# A minibinder on the helices and sheet edge of a thioesterase domain

The binder covered a surface where several helices lie beside an exposed β-strand edge, on a thioesterase domain-containing protein from Bacillota. The 66-residue starting design laid its first helix across this surface and paired its first strand with the edge. All structures here are models, and each verdict on binding is a prediction from the modeled interface, not a measurement.

Target sequence: MNMIDQLNITDFQVFTDENSDKSVSKIYKFSSKMILSDFHAQPHGFLNGGASLALAEITAGMASNAIGSSQYFALGQSISANHLNSKKCEGFVNACGLLLKNGKRNHVWEIKITDENETLISQITVVNALVPQKNSDK

Starting binder: SDIDKVSPLVLLFVEYIKERLRVFREEHGDEPLLFRFTHNYPDFQPGRTVNIVINGDDVSITVEEH

Predicted complex (target, then binder):
């Protein structure tokens, strides 16, 4: 059974917020949802922190790839996660990303994992390396 | 390595990352090869930090309680 299929990540989208009239910079964000099942549970019936970590890594990768289009692809370099509250392994969680650094060689994402009531479950930082696309006709 | 101290789900994710790094090496050479991640459970008693470093085929897992 494929881990990605069992994570049940849905509703992924990347979007921007416009700043004031003096700003032309884009603030990239993403959102996604993970529907919880027994696959996500630790032995006592709570959401496993490893599932939240996987959600963050996968969605941050998807977001960086979407921003880069055909210019580069994202490869995860590091993840740092703080698991701040327990969540019963039922219902769903949201993953909401904010691009803190839109660098030439790196993306730094802050990702908040929240429950159905927007209670913060985990705060996660993902650093992606941006790898330029190679010429494929050779 | 403290591999016995982490959940099966975390280990499954480690294998997923190893496969991605393997595919990357086949498609793009040796860049990059290192992946790090850290779990912190600061409000649990005892507090717990899990550090995992993936370097090619080598995986190092350290679990600290505080």
């Amino acid at each position: 059974m494929n881990m990605i299929d069992q994570l049940n990540i849905t509703d992924f989208q990347v979007f921007t917020d416009e700043n004031s009239d003096k700003s032309v910079s884009k603030i990239y964000k993403f959102s996604s949802k993970m529907i919880l099942s027994d696959f996500h549970a630790q032995p006592h019936g709570f959401l496993n922190g490893g599932a939240s970590l996987a959600l963050a890594e996968i969605t941050a990768g998807m977001a960086s790839n979407a921003i880069g289009s055909s210019q580069y692809f994202a490869l995860g370099q590091s993840i740092s996660a703080n698991h701040l509250n327990s969540k019963k392994c039922e219902g769903f969680v949201n993953a909401c990303g904010l691009l803190l650094k839109n660098g030439k060689r790196n993306h730094v994402w802050e990702i908040k994992i929240t429950d159905e009531n927007e209670t913060l479950i985990s705060q996660i930082t993902v650093v992606n390396a941006l790898v330029p696309q190679k010429n494929s006709d050779k | 390595s403290d591999i016995d101290k982490v959940s099966p789900l975390v280990l499954l994710f480690v294998e997923y990352i190893k496969e991605r790094l393997r595919v990357f090496r086949e498609e793009h050479g040796d860049e990059p090869l290192l992946f790090r991640f850290t779990h912190n459970y600061p409000d649990f008693q005892p507090g717990r930090t899990v550090n995992i470093v993936i370097n090619g085929d080598d995986v190092s897992i350290t679990v600290e309680e505080h």

Each variant was built on the working design, the best so far, and compared with it. Mutated residues are always the binder's, and the partners they touch are the target's.

## The helix face and the paired strand

The first variant was L9->A + Y16->H + D57->E. L9 had nestled among target F39, H40, N48, G50 and A51, Y16 lay against M3, I4 and I58, and D57 had no stable partner. Computed binding went down. Alanine reached only N48, and histidine lost I4 while hydrogen bonding to E57, so reduced nonpolar burial was the likely cost.

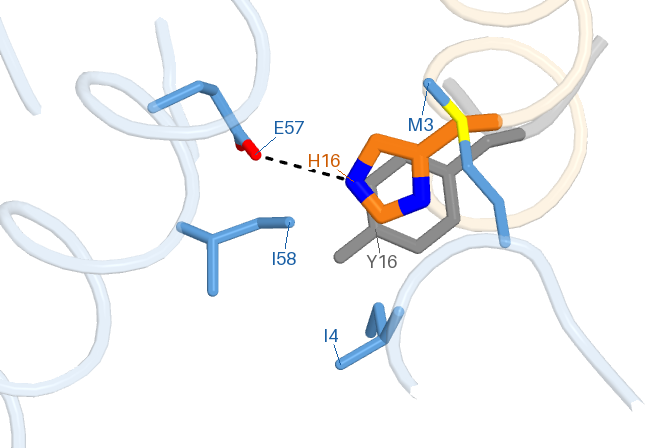
Y16->H, with the old side chain gray, the new one orange, and target M3, I4, E57 and I58 blue. Only one of the repeated predictions is pictured each time, with dashes for its possible hydrogen bonds; some don't hold up in repeat predictions, and the text doesn't count them.

H28->F + T38->V + N40->D changed a contact with target F73 and two residues whose backbones paired with I79, A81 and H83. It scored below the working design. The F73 contact and those backbone bonds disappeared, suggesting that the strand had slipped.

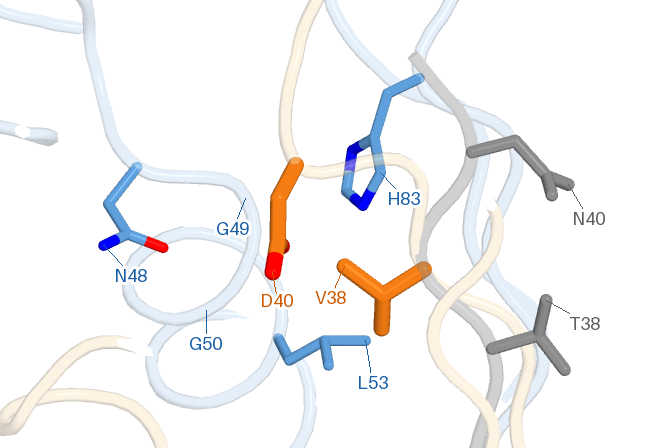
T38->V + N40->D near target N48, L53 and H83, with the old binder laid onto the new pose.

In F13->Y + L34->M + Y41->R, the phenylalanine had sat among target M3, L53, A54, E57 and I79, while L34 grazed Q77 and Y41 leaned on H83. The variant was predicted to bind worse. Y13 bonded to E57 but lost I79, perhaps because a hydroxyl fits this largely nonpolar pocket poorly.

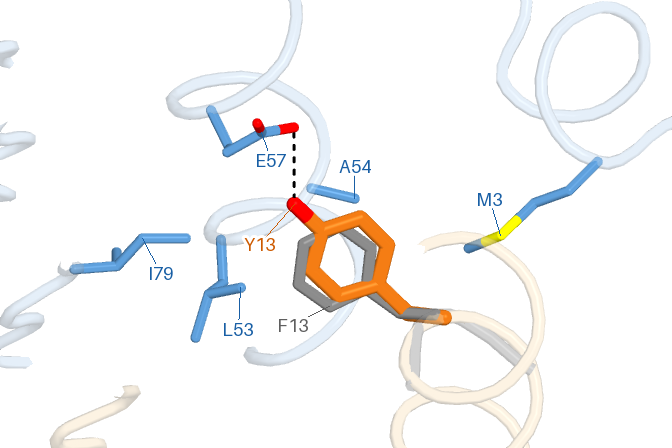
F13->Y among target M3, L53, A54, E57 and I79.

L9->N + H39->Q + P42->H altered the leucine beside target F39, a histidine bonded to H83, and a proline skimming H83 and L84. It came out behind in the prediction. Q39 kept its bond and H42 gained backbone pairing, but N9 traded most of its packing for hydrogen bonds, probably a poor exchange.

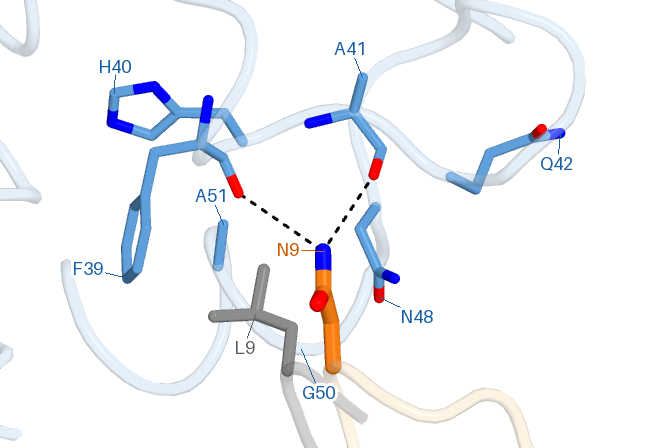
L9->N beside target F39, H40, A41 and N48.

Next came R36->I + H39->E + P42->L. R36 had paired with target Q77 and I79, H39 touched L53 and H83, and P42 made only glancing contact. Computed binding went up, and this became the working design. I36 and E39 preserved the old contacts, while L42 met N82 and formed a backbone bond with H83. Leucine has the amide hydrogen that proline lacks, which plausibly extended the pairing.

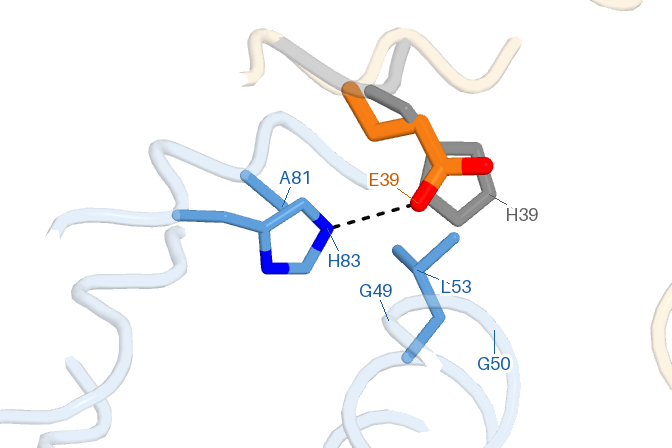
H39->E beside target G50, L53 and H83.

I17->H + N40->M + Y41->Q replaced an isoleucine against target E57, an asparagine bonded to N82, and a tyrosine against G49 and H83. The variant scored far below the working design. It could not be placed reliably on the target, so no contacts explain the drop.

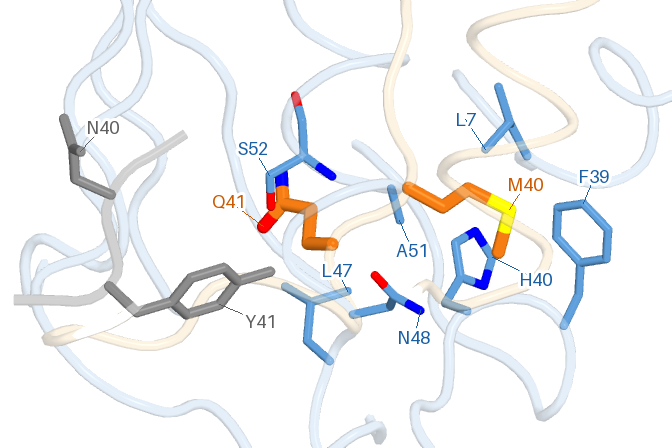
Y41->Q + N40->M laid onto the earlier design's pose, with target F39, H40 and N48.

## The far end of the helix

Before F24->L + E27->F + L42->P, F24 covered target F73, L75 and V131, E27 had a backbone bond to K134, and L42 paired with H83. Predicted binding fell. Leucine lost F73, although F27 picked it up, and proline undid the pairing at 42. Either loss could have mattered.

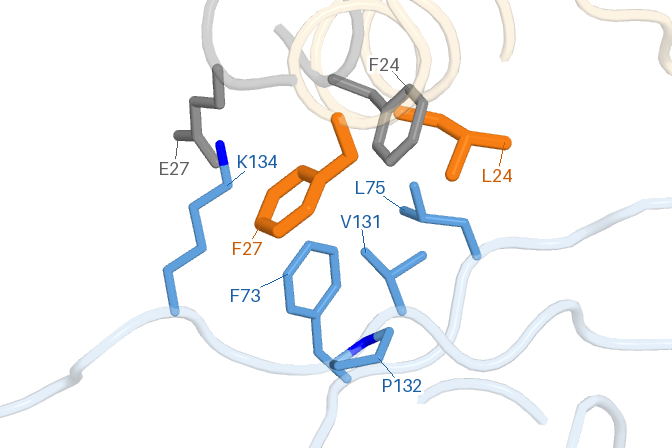
F24->L + E27->F near target F73, L75, V131 and K134.

R20->H + F24->W + E27->D changed the same two helix positions, plus an arginine that formed a salt bridge with target E57 and bonded to the A74 backbone. It came out behind in the prediction. H20 made neither interaction, W24 lost F73, and D27 only brushed K134. Histidine was probably too short and too weakly charged to replace arginine.

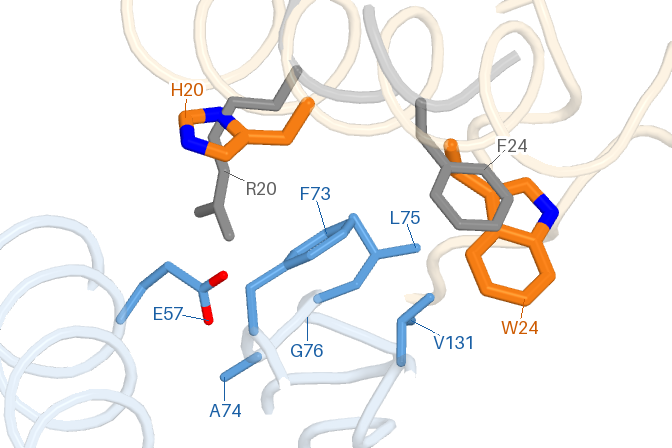
F24->W + R20->H near target E57, F73, A74 and L75.

## Around target G50 and along the sheet edge

V10->N + E27->A + E39->L involved a valine grazing target N48 and G50, the link to K134, and the glutamate bonded to H83. Computed binding dropped sharply. N10 gained a bond to G50, but A27 lost contact and L39 kept only L53. Losing a polar partner for H83 may have been the main cost.

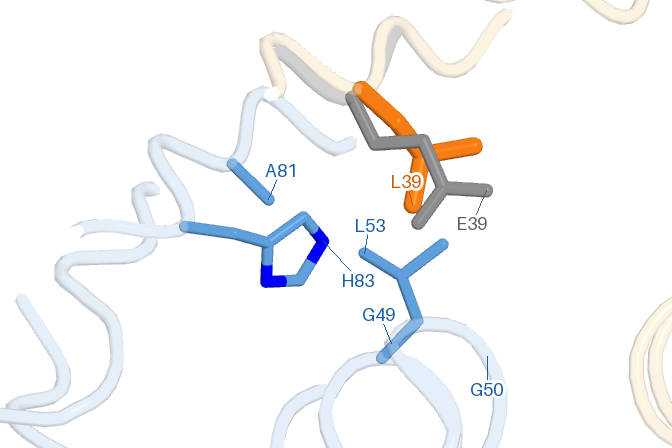
E39->L beside target G50, L53 and H83.

L9->S + F35->R + T38->W replaced the leucine against target F39, a ring lying over G76, Q77 and I79, and a threonine paired with I79 and A81. It was predicted to bind far worse. No dependable pose emerged, though making two hydrophobic contacts polar is a plausible cause.

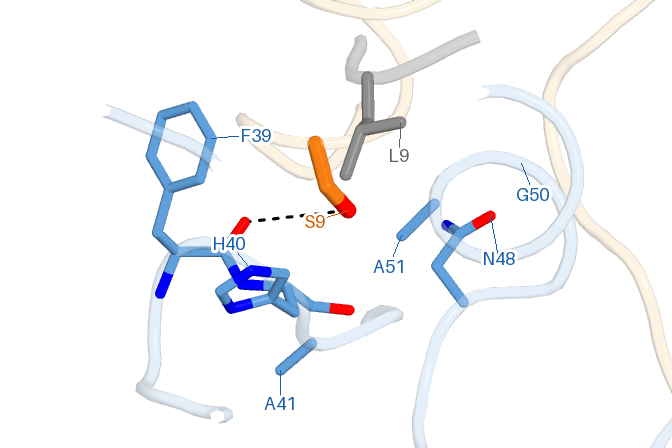
L9->S with target F39, H40, G50 and A51.

L9->A + Y16->H + L21->F revisited the contacts around target F39 and I4, along with a leucine touching L75. The variant scored below the working design. F21 retained L75, but A9 reached only A51 and H16 only M3, again pointing to lost packing.

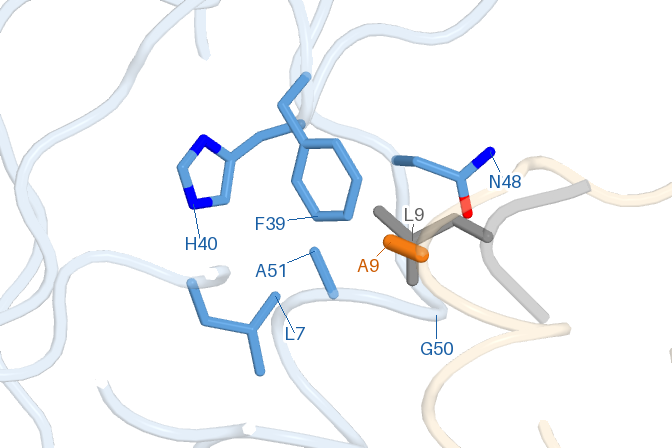
L9->A beside target F39, H40, G50 and A51.

In I36->R + E39->Q + I52->V, I36 had paired with target Q77 and I79, E39 contacted L53 and H83, and I52 had no lasting partner. The variant came out far ahead in the prediction and became the working design. Q39 kept L53 and the H83 bond and added a bond to the G50 backbone, while contacts at 36 and 52 were unchanged. A neutral amide that both donates and accepts hydrogen bonds may suit this site, though its effect was not isolated.

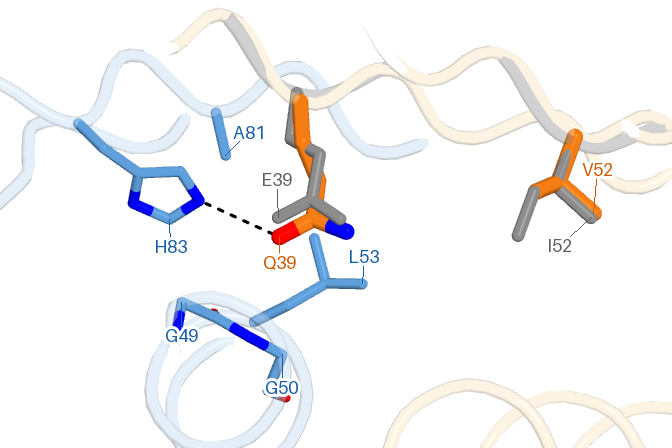
E39->Q + I52->V, with target G50, L53 and H83.

F24->E + F35->D + Y41->E put acids in place of rings resting on target F73, I79 and H83, respectively. Computed binding went down steeply. The model gave no trustworthy placement; burying charges, one near target E57, would presumably be costly.

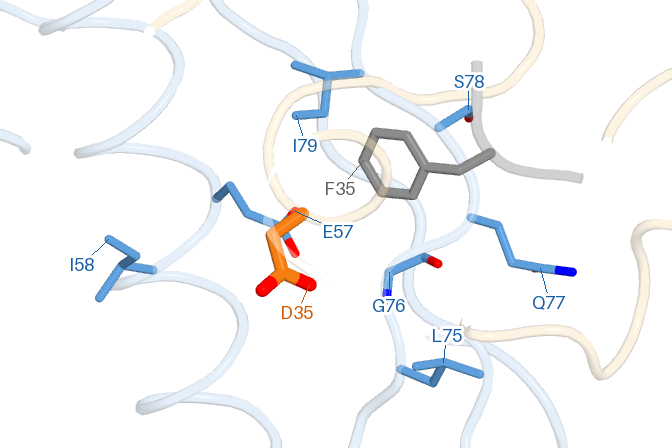
F35->D laid onto the earlier design's pose, with target E57, G76 and I79.

R36->Q + F37->V + T38->F changed two backbone-paired residues and the ring between them, which touched target L53 and I79. It scored far below the working design. Pairing survived and F38 reached S80, but V37 lost L53 and binder Q39 lost its G50 bond. Valine may have left a cavity.

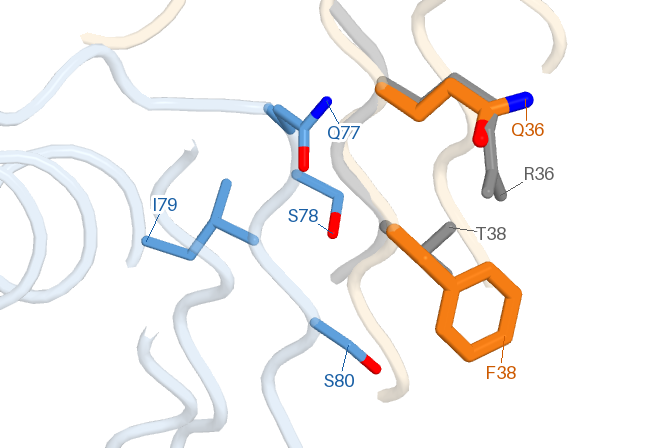
T38->F + R36->Q along target Q77, S78, I79 and S80.

## The strand, its flanking loops and the neighboring helix

L9->F + L33->A + L42->S exchanged leucines that lay against target F39 and H40, grazed L75, and engaged N82 through L84, respectively. Binding was predicted to weaken. F9 gained L7 but lost H40, and the other two lost contact. Since serine also has an amide hydrogen, leucine's side chain probably helped hold position 42 down.

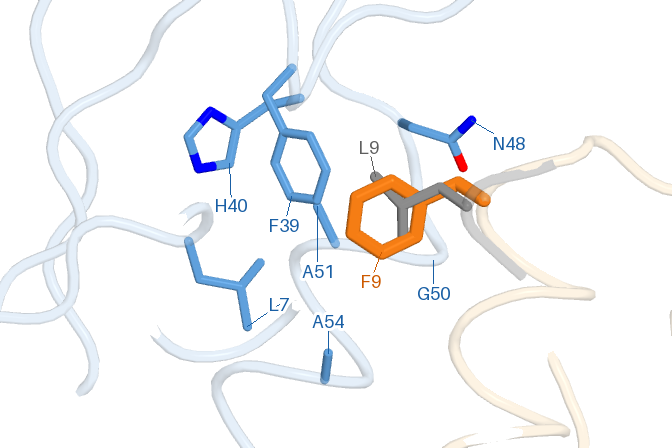
L9->F among target L7, F39, H40 and A51.

With E27->K + F44->Q + Q45->E, the residues replaced were the link to target K134, a loop ring spanning H83 through S86, and an unengaged glutamine. The prediction was essentially unchanged, and the working design stayed. Q44 lost the ring's contacts, but binder D43 paired with H83, possibly compensating.

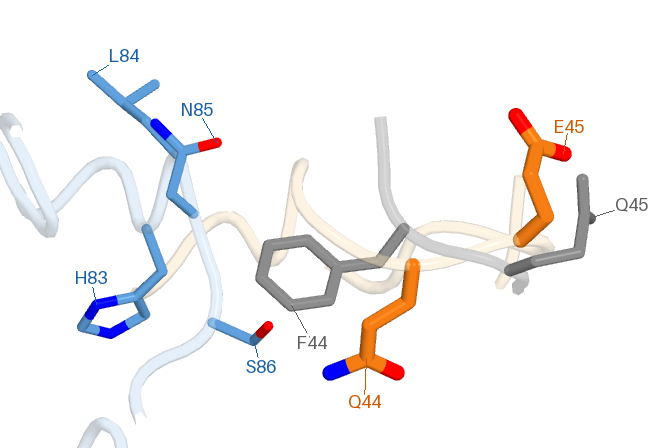
F44->Q + Q45->E near target H83, L84, N85 and S86.

F13->Y + F35->H + Y41->I altered two rings that shared target E57 and I79, and one on H83. It came out far behind in the prediction. Neither Y13 nor H35 reached I79, Y13 also lost L53, and I41 scarcely met H83. The hydrophobic center had apparently loosened.

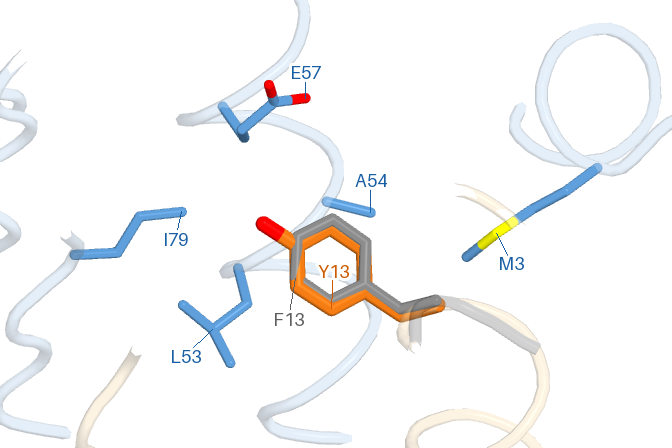
F13->Y with target M3, L53, A54, E57 and I79.

L9->A + N40->D + L42->P changed the leucine at target F39, the asparagine bonded to N82, and the leucine paired with H83. Computed binding fell a long way. A9 touched only N48, D40 lost the N82 bond, and P42 lost its pairing, so the interface likely suffered in several places.

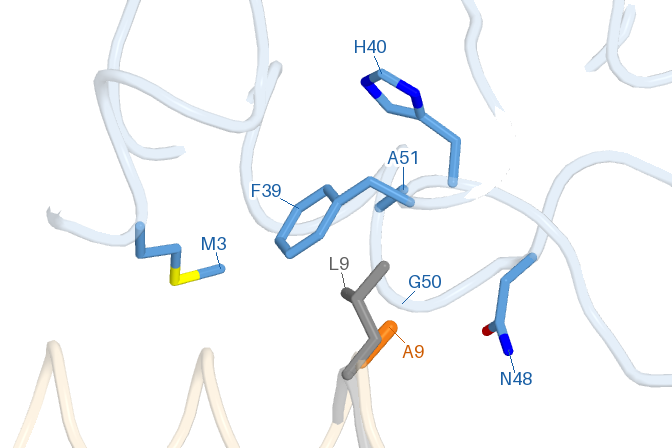
L9->A near target F39, H40, N48 and A51.

In L33->I + F35->Y + R36->Q, L33 had skimmed target L75, F35 covered E57, G76, Q77 and I79, and R36 paired with the edge. The variant scored about level and was not kept. I33 settled against L75, Q36 stayed paired, and Y35 kept its packing while bonding to E57. Binder R20 lost its salt bridge and binder Q39 its G50 bond, perhaps cancelling the gains.

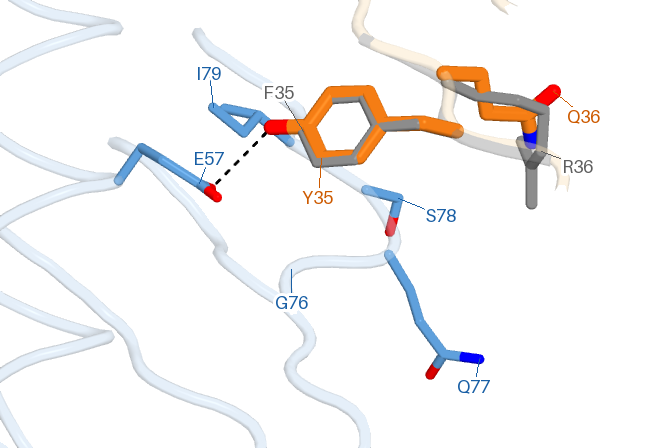
F35->Y + R36->Q beside target E57, G76, Q77 and I79.

## The interface as a whole

The best design came from I36->R + E39->Q + I52->V and was predicted to bind far better than the start. Its net changes were H39->Q + P42->L + I52->V.

Final binder: SDIDKVSPLVLLFVEYIKERLRVFREEHGDEPLLFRFTQNYLDFQPGRTVNVVINGDDVSITVEEH

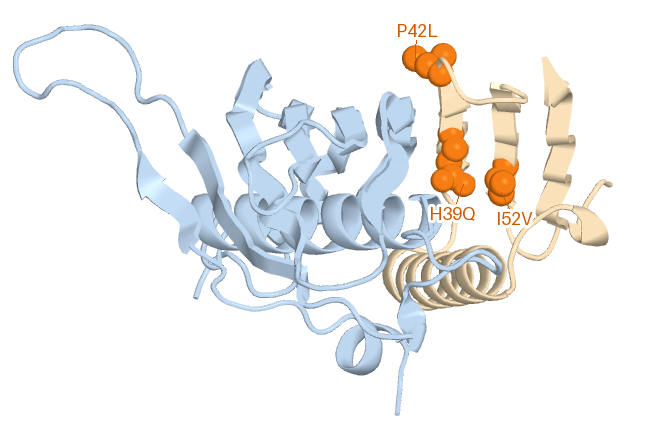
The final complex, with the target pale blue, the binder pale orange, and side chains that differ from the start as orange spheres.

Because mutations came in groups, preferences at single positions remain inferences. On the binder's helix, the predictions favored leucine at 9, phenylalanine at 13 and 24, and tyrosine at 16 to cover nonpolar patches, with arginine at 20 facing target E57.

On the binder's strand, they favored backbone pairing from 36 through 42, phenylalanine or tyrosine at 35, aromatic rings at 37 and 41, glutamine at 39 between target G50 and H83, asparagine at 40, and leucine at 42. Position 36 paired through its backbone with every side chain tried, and 27 and 44 could change without a net predicted cost. The predictions disfavored small or polar residues at 9, tyrosine at 13, charges replacing the helix and strand aromatics, aspartate at 40, and proline at 42.